Substitutions in a nanobody against a DUF4279 domain-containing protein

Target, a DUF4279 domain-containing protein from Actinomycetes: MGSDIVPRLAALVAWSEVQSVEEMSKIAGIAPDISLGKGQIRSGSIVSIPAKESSWKIREFGDREVPLEEVIDRLFVRVFRMRESFIALREAGCEITLELVQWMSESDPHGPGFHLDAGMLHFLAEIDAEVDVDLYLD

Starting nanobody, numbered sequentially along its chain: QVQLQESGGGLVQAGGSLRLSCVASGRTESSDLDVWFRQAPGKERKFVAAIFKNSTADAESVKGRFTISRDNAKNTVHLQMNSLKPEDTAVYYCHSESFLESGDYWGKGTQVTVSS

Predicted structure:
Amino acid sequence: MGSDIVPRLAALVAWSEVQSVEEMSKIAGIAPDISLGKGQIRSGSIVSIPAKESSWKIREFGDREVPLEEVIDRLFVRVFRMRESFIALREAGCEITLELVQWMSESDPHGPGFHLDAGMLHFLAEIDAEVDVDLYLD
Amino acid sequence: QVQLQESGGGLVQAGGSLRLSCVASGRTESSDLDVWFRQAPGKERKFVAAIFKNSTADAESVKGRFTISRDNAKNTVHLQMNSLKPEDTAVYYCHSESFLESGDYWGKGTQVTVSS
Repeated sequence: MGSDIVPRLAALVAWSEVQSVEEMSKIAGIAPDISLGKGQIRSGSIVSIPAKESSWKIREFGDREVPLEEVIDRLFVRVFRMRESFIALREAGCEITLELVQWMSESDPHGPGFHLDAGMLHFLAEIDAEVDVDLYLD
Repeated sequence: QVQLQESGGGLVQAGGSLRLSCVASGRTESSDLDVWFRQAPGKERKFVAAIFKNSTADAESVKGRFTISRDNAKNTVHLQMNSLKPEDTAVYYCHSESFLESGDYWGKGTQVTVSS
């Protein structure tokens, strides 16, 4: 269980209570890195709670040695080219979030910060995205 | 006024290598995103590789063979193309974006021809 922690994660996620993940892929014109349909149960979960919304994600991740800022940069080199896809998803009524996750440890509780530059912020504003940051200590 | 100029194209045998360069002039600040595209005759322009800061992405068809890089001091973007195949034959275009200034610039293209 603890060995499955993804210490650094950055994802651009589209959410829908009405669209299936197949419909979202058709709207976007591209395939996601990972998706979970509304009503499905996340693989590997020990609690069988069906998803309340479909999720459609482009994501990057890294080990503890990788700064979250580098993971964010790796995501953005990809998603900048997907602007029209995310605009189409947003226009179809999907909610868009930038999800950021960083796990820290007691030996390094202050982990490096991260930076979103003006170009990234402009892109996020164009697609009406919100930012969700989860910070954990293990 | 920003102008992009590609160079380094030409004729090469399959298995060979080429290094393309794209020099930007008239720019007072760094680009946000630089991209190489290619277009075979009668086909759509297709993504090859992109660079943003120190992060890169490339098309599956070129993964492991092509490497994009940037020299900000010289306002130059490079595409190192190794293990070339005849299907890599195309006109290669560089594309540069500055999101804050809403700038979107294209080069005129450089021909790459890979003979079998």

Every structure and outcome here reflects a computational prediction, not a laboratory measurement.

1. How is S55A, in the binder's CDR2 loop, best categorised: predicted to enhance affinity, reduce it or leave it unchanged?

Result: Predicted to enhance it. Ser55 rests against target Asp73, Arg74 and Val77 and forms a hydrogen bond to the backbone of Arg74. Alanine gives up that bond but keeps the packing, which suggests that a small nonpolar group suits this stretch of helix better than a hydroxyl does. The mutant becomes the current lead.

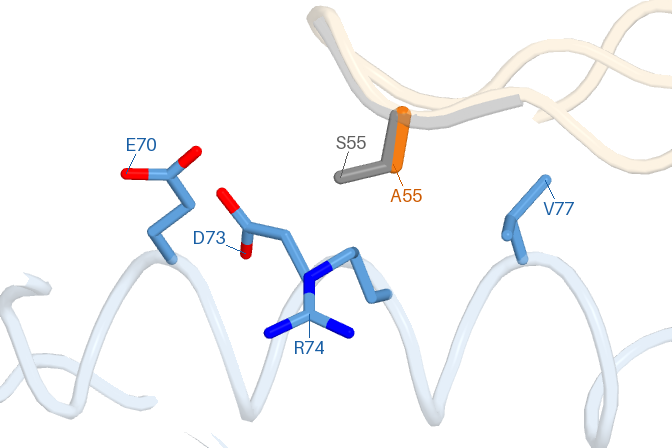
S55A beside target Asp73, Arg74 and Val77, with the old side chain in gray, the new one in orange and target residues in blue. Only one of the repeated predictions is pictured each time, with dashes for its possible hydrogen bonds; the text counts only contacts that most of the models share.

2. Would K53M, also in CDR2, be a step backward for this binder?

Result: Yes, predicted binding worsens sharply. Lys53 forms salt bridges with target Asp73 and Asp117. Methionine has a similar reach but no charge, and the mutant cannot be placed on the target with confidence. Losing the charge pairing is the likely cause.

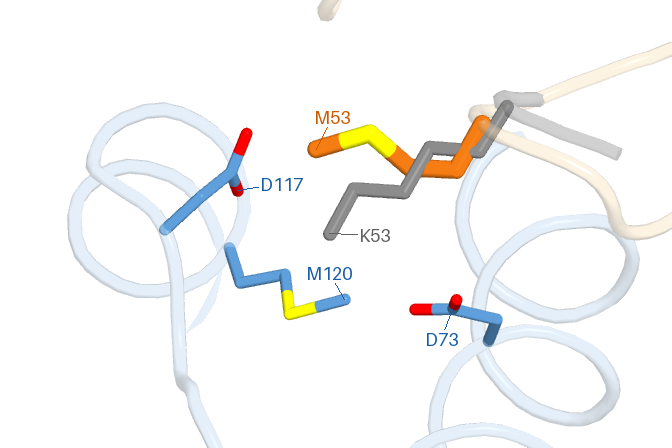
K53M with target Asp73, Asp117 and Met120.

3. Could F99W, in CDR3, boost the binder's predicted affinity?

Result: No, it is expected to reduce binding. Tryptophan lies against target Phe80 and Gly119 just as phenylalanine does, but the nearby salt bridge from binder Glu97 to target Arg83 disappears. The larger ring may shift the loop enough to separate that pair.

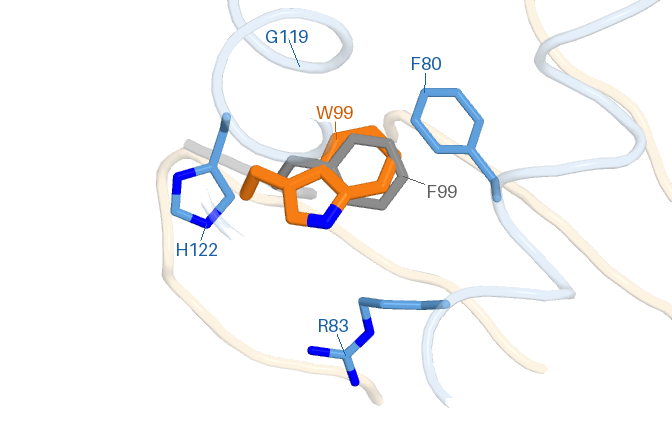
F99W among target Phe80, Arg83, Gly119 and His122.

4. Does F52K, in CDR2, render the binder less effective in the predictions?

Result: Yes, its modelled binding is weaker. In the current lead, Phe52 nestles among target Asp73, Phe76, Val77, Phe80 and Met120. Lysine forms salt bridges with target Asp73 and Asp117 but retains packing only with Phe76. Binder Val35 and Ala50 now meet target Phe80, while binder Phe99 trades Phe80 for Phe76. The new charge pairs apparently cannot replace a ring on this largely hydrophobic patch.

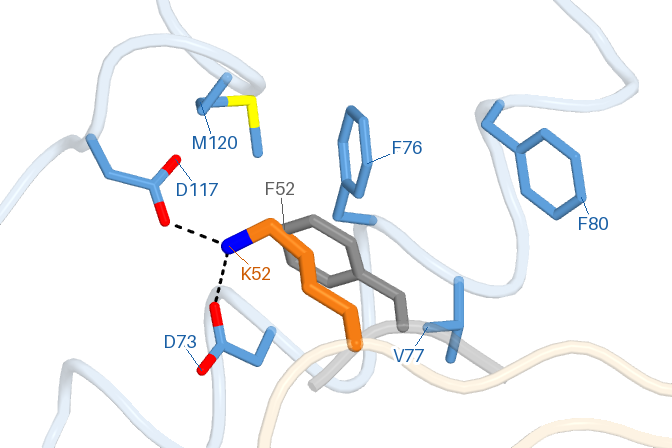
F52K with target Asp73, Phe76, Val77, Phe80, Asp117 and Met120.

5. Is the CDR2 mutant T56D expected to bind the target worse?

Result: Yes, far worse by prediction. Threonine and aspartate alike only graze target Val77, and the other change is added packing of binder Lys53 against target Asp73. These contacts do not explain so large a loss.

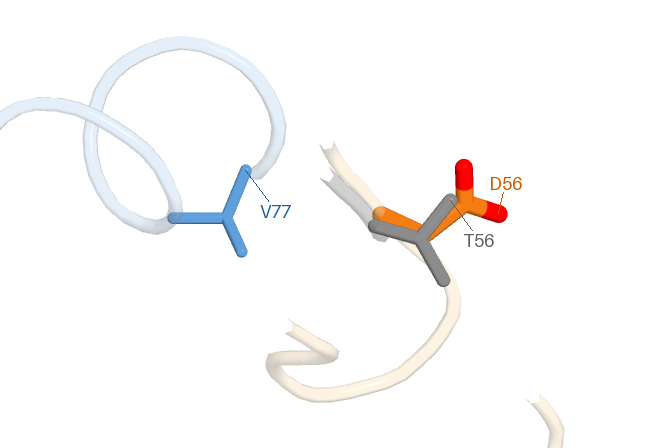
T56D next to target Val77.

6. Claim: the CDR2 mutant K53A is predicted to bind better than the current lead. Agree or disagree?

Result: Disagree; its computed binding is much worse. Alanine has neither the length nor the charge to keep lysine's salt bridges with target Asp73 and Asp117, and no reliable bound arrangement emerges. Since the longer methionine also fares badly, the missing positive charge is the likely common factor.

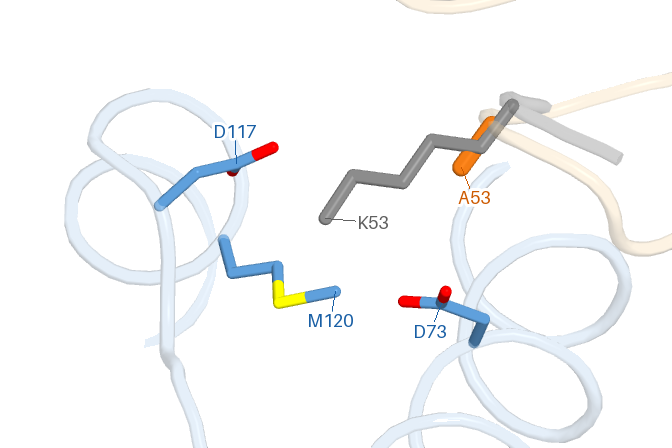
K53A near target Asp73, Asp117 and Met120.

7. Which prediction fits A50E, in CDR2: affinity-enhancing, affinity-reducing or affinity-neutral?

Result: Strongly affinity-reducing, as modelled. Ala50 makes only glancing contact with target Val77 and Arg81. Glutamate could in principle pair with that arginine, yet the mutant's position on the target becomes uncertain. There may be too little room for a longer, charged side chain.

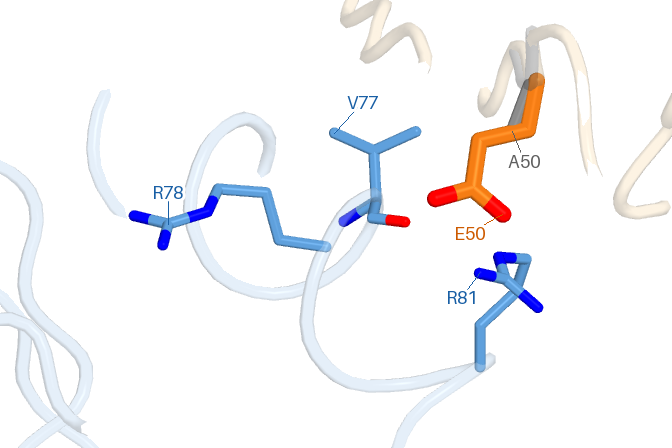
A50E with target Val77, Arg78 and Arg81.

8. Would F52Y, in CDR2, set this binder back?

Result: No, predicted binding more or less stands still. Tyrosine keeps the ring's contacts with target Val77, Phe80 and Met120, loses those with Asp73 and Phe76, and adds a hydrogen bond to Asp117. The gain and losses seem to balance, and the current lead keeps Phe52.

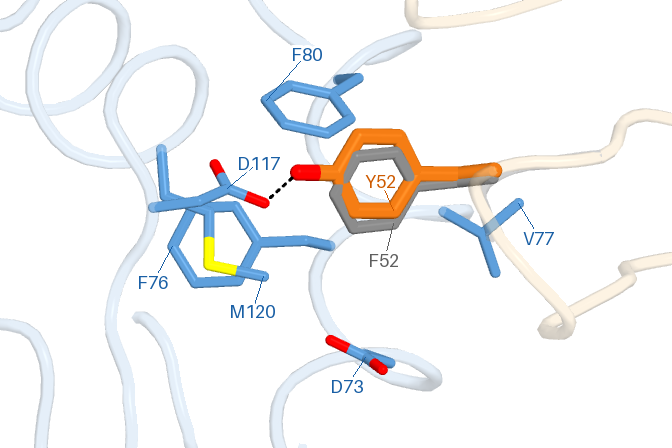
F52Y among target Asp73, Phe76, Val77, Phe80, Asp117 and Met120.

9. Could F52N, at the same position, raise predicted affinity?

Result: No, it is expected to lower it greatly. Phenylalanine's packing against target Asp73, Phe76, Val77, Phe80 and Met120 gives way to a complex too uncertain to interpret. Asparagine is short and polar, so it probably cannot cover the hydrophobic surface that either aromatic ring does.

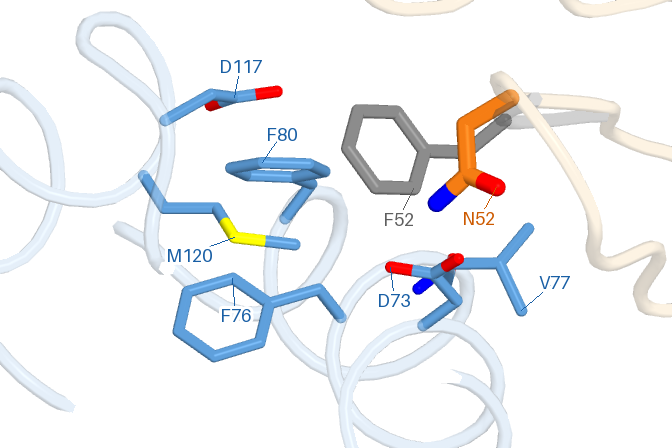
F52N laid onto the current lead's pose, with target Phe76, Val77, Phe80 and Met120.

10. Does A55E, in CDR2, make the binder less effective as modelled?

Result: Yes, it is predicted to bind far less effectively. Glutamate keeps alanine's contacts with target Asp73, Arg74 and Val77, but brings a negative charge close to target Glu70. Repulsion may contribute, as may the extra bulk against the helix.

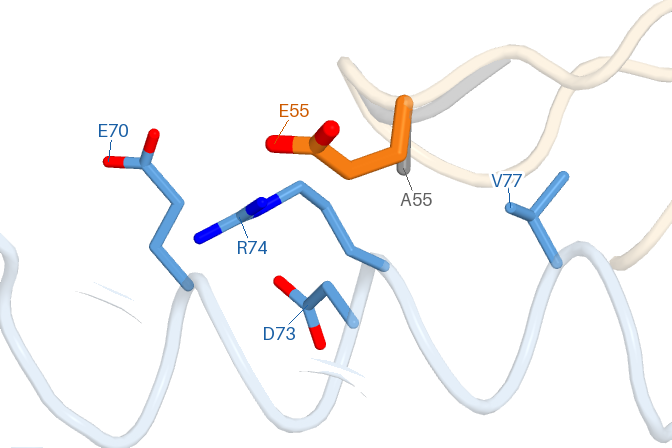
A55E beside target Glu70, Asp73, Arg74 and Val77.

11. Is the A55Q mutant, changed at the same site, predicted to bind worse than the current lead?

Result: Yes, its computed binding is much worse. Like alanine, glutamine touches target Asp73, Arg74 and Val77, so the contacts alone show no cause. It is about the size of glutamate but neutral, which suggests that bulk is a problem here even without repulsion.

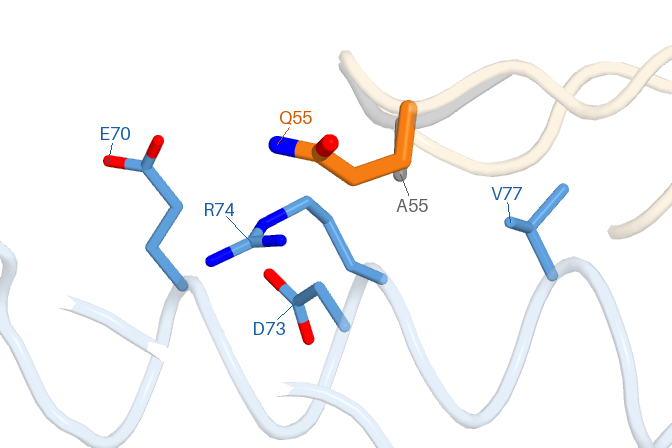
A55Q with target Glu70, Asp73, Arg74 and Val77.

12. Claim: A55W, again in CDR2, improves on the current lead's predicted binding. Agree or disagree?

Result: Disagree; it is expected to bind far worse. Alanine fits against target Asp73, Arg74 and Val77, whereas the tryptophan mutant finds no convincing placement. Its large ring probably cannot fit between the binder loop and the target helix.

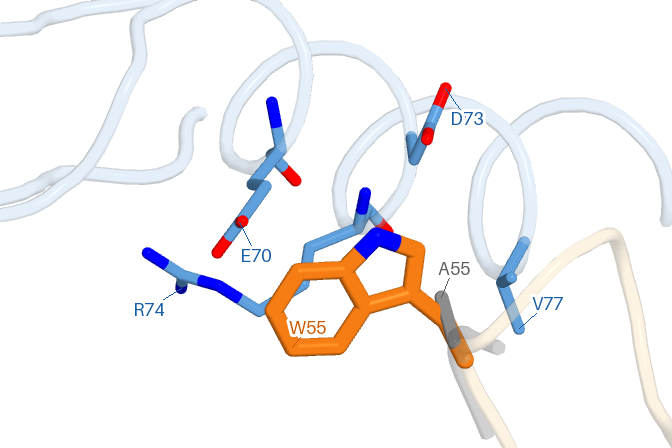
A55W near target Glu70, Asp73, Arg74 and Val77.

13. How do the predictions class L33R, in CDR1: affinity-enhancing, affinity-reducing or affinity-neutral?

Result: Affinity-reducing, by a wide predicted margin. Leu33 makes a hydrophobic contact with target Phe80, and with arginine in its place the complex cannot be modelled reliably. A long, charged side chain is plausibly a poor substitute, particularly with the target's own Arg81 nearby.

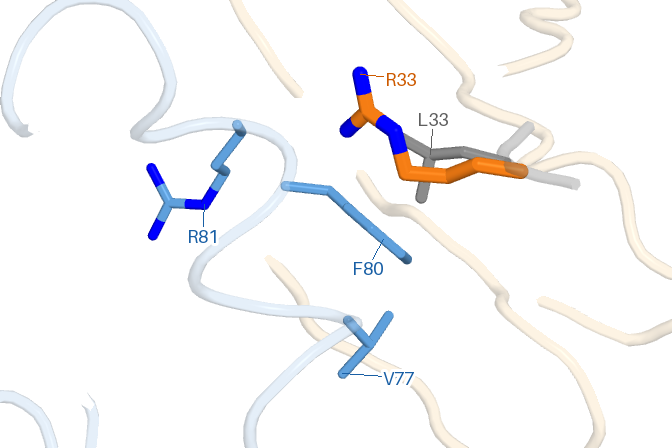
L33R with target Val77, Phe80 and Arg81.

14. Would I51F, in CDR2, be a step backward?

Result: Yes, modelled binding worsens. Either side chain merely brushes target Val77. The difference appears at binder Lys53, which now leans against target Asp73 but loses its salt bridge to it. The larger residue may therefore act indirectly, by nudging the loop.

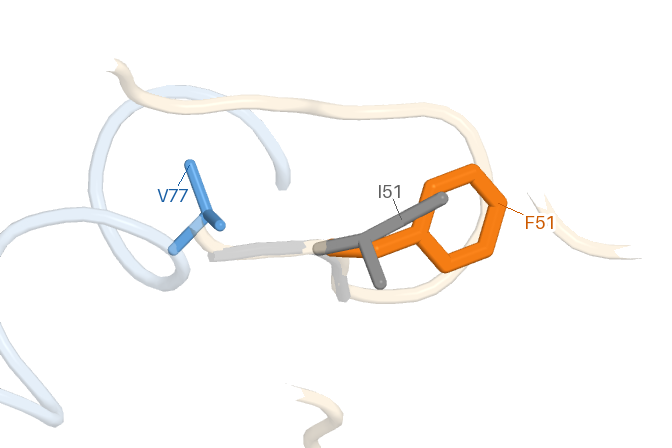
I51F next to target Val77.

15. Could A55P, in CDR2, strengthen predicted binding?

Result: No, it is expected to weaken it severely. Alanine's fit against target Asp73, Arg74 and Val77 is replaced by no trustworthy arrangement. Proline is fairly small, but it restricts the backbone and lacks an amide hydrogen, so it may distort this part of the loop.

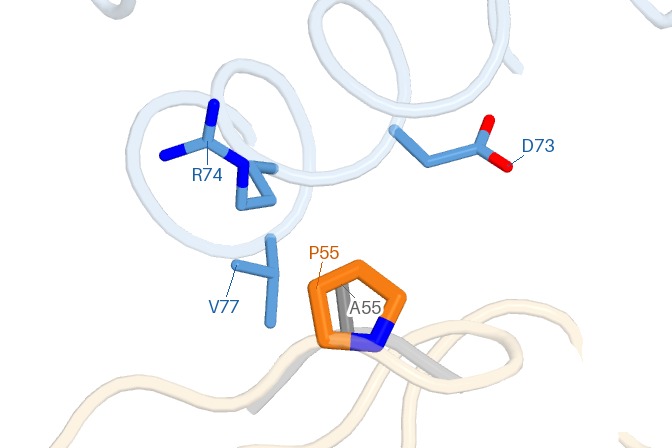
A55P beside target Asp73, Arg74 and Val77.

16. Does K53R, in CDR2, render the binder less effective in the predictions?

Result: No, it is predicted to bind more effectively. Arginine preserves lysine's salt bridges with target Asp73 and Asp117, adds packing against Asp73 and Met120, and forms a hydrogen bond to the backbone of target His115. Binder Leu33 also gains contact with target Val77. The broad guanidinium group seems to supply the needed charge while engaging more of the site. K53R joins S55A in the current lead.

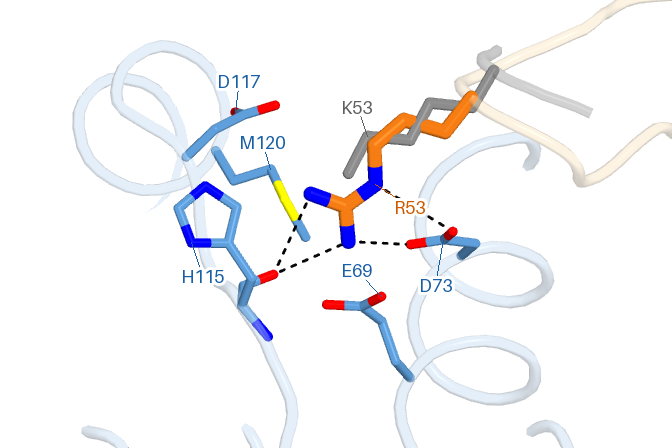
K53R among target Glu69, Asp73, His115, Asp117 and Met120.

17. Is the CDR2 mutant A57D expected to bind the target worse?

Result: No, better by prediction. Aspartate keeps alanine's contact with target Val77 and adds a salt bridge to target Arg81. The benefit probably comes from matching a positive charge without sacrificing packing. A57D is carried into the current lead alongside S55A and K53R.

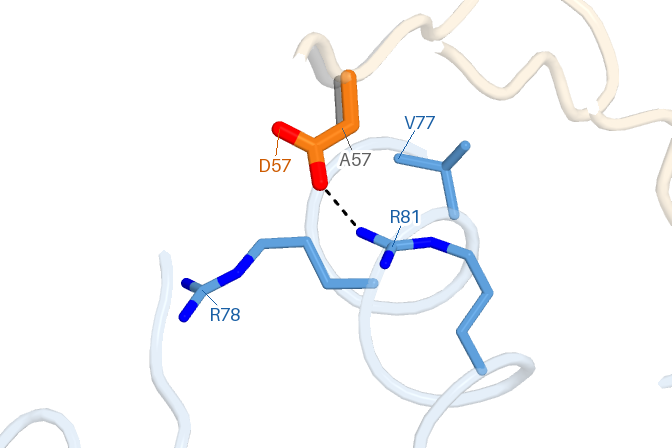
A57D with target Val77, Arg78 and Arg81.

18. Claim: the CDR2 mutant F52R is a better predicted binder than the current lead. Agree or disagree?

Result: Disagree; its computed binding is worse. Arginine still lies along target Val77, Phe80 and Met120 and gains a salt bridge with Asp117, but drops phenylalanine's contacts with Asp73 and Phe76. Binder Arg53 loses its hydrogen bond to target His115 and its packing against Met120, and binder Asp57 loses its packing against target Val77. The adjacent arginines may compete for the same part of the target. The current lead is unchanged.

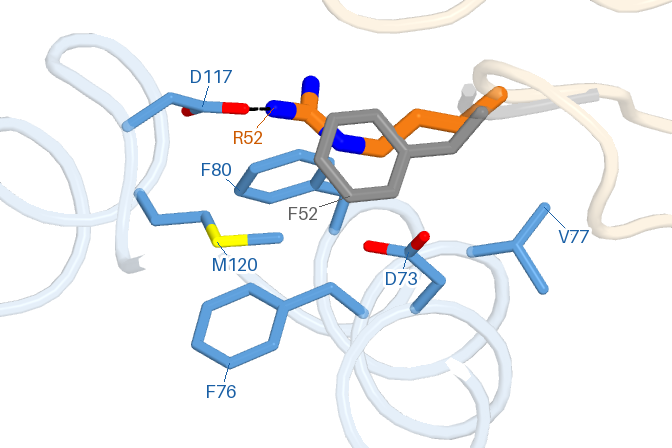
F52R with target Asp73, Phe76, Val77, Phe80, Asp117 and Met120.

The best design overall carries K53R, S55A and A57D: QVQLQESGGGLVQAGGSLRLSCVASGRTESSDLDVWFRQAPGKERKFVAAIFRNATDDAESVKGRFTISRDNAKNTVHLQMNSLKPEDTAVYYCHSESFLESGDYWGKGTQVTVSS

It is predicted to bind far better than the starting nanobody, and its interface is modelled with confidence.

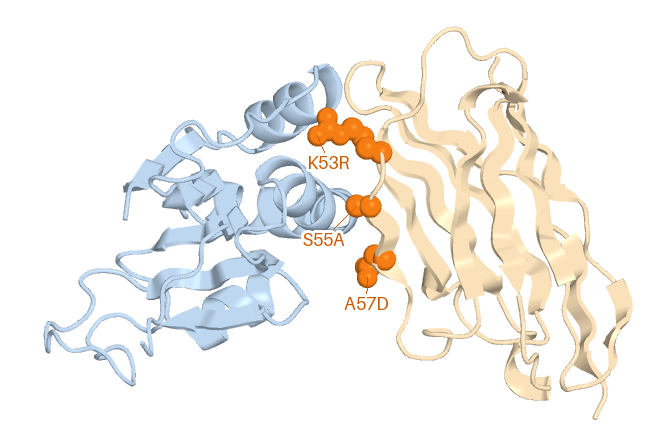
The whole final complex, with the target in pale blue, the binder in pale orange and the side chains of K53R, S55A and A57D as orange spheres.

What does this target want from a binder?

The predictions favor hydrophobic cover for the helical surface around target Phe76, Val77, Phe80 and Met120. Binder position 52 does best with an aromatic ring, with phenylalanine and tyrosine about equal. Lysine and arginine fall short and asparagine much further, perhaps because the long side chains retain some nonpolar packing. Binder Leu33 helps cover the same surface and is much preferred to arginine.

Around that patch, they favor complementary charges. Binder position 53 needs a positive side chain, preferably arginine, which in the final model pairs with target Glu69 as well as Asp73 and Asp117. Binder Asp57 pairs with target Arg81, and binder Glu97 with target Arg83. At position 55, close against the helix, alanine is the best residue tried, ahead of serine and far ahead of bulkier side chains or proline.

In CDR3, phenylalanine is preferred to tryptophan at position 99. In the final model it rests against target Phe80, Arg83 and Phe123, and its backbone forms a hydrogen bond to His122. Binder Leu100 also meets target His122, and framework Phe47 meets target Arg81, though these binder residues, like Glu97, are untested by substitution. So is binder Asp32, which sits near the like-charged target Asp117.

The predictions argue against removing the charge at binder position 53, giving up the ring at 52, or crowding position 55. They also disfavor A50E, I51F and T56D, a reminder that residues that hardly contact the target are not necessarily free to change.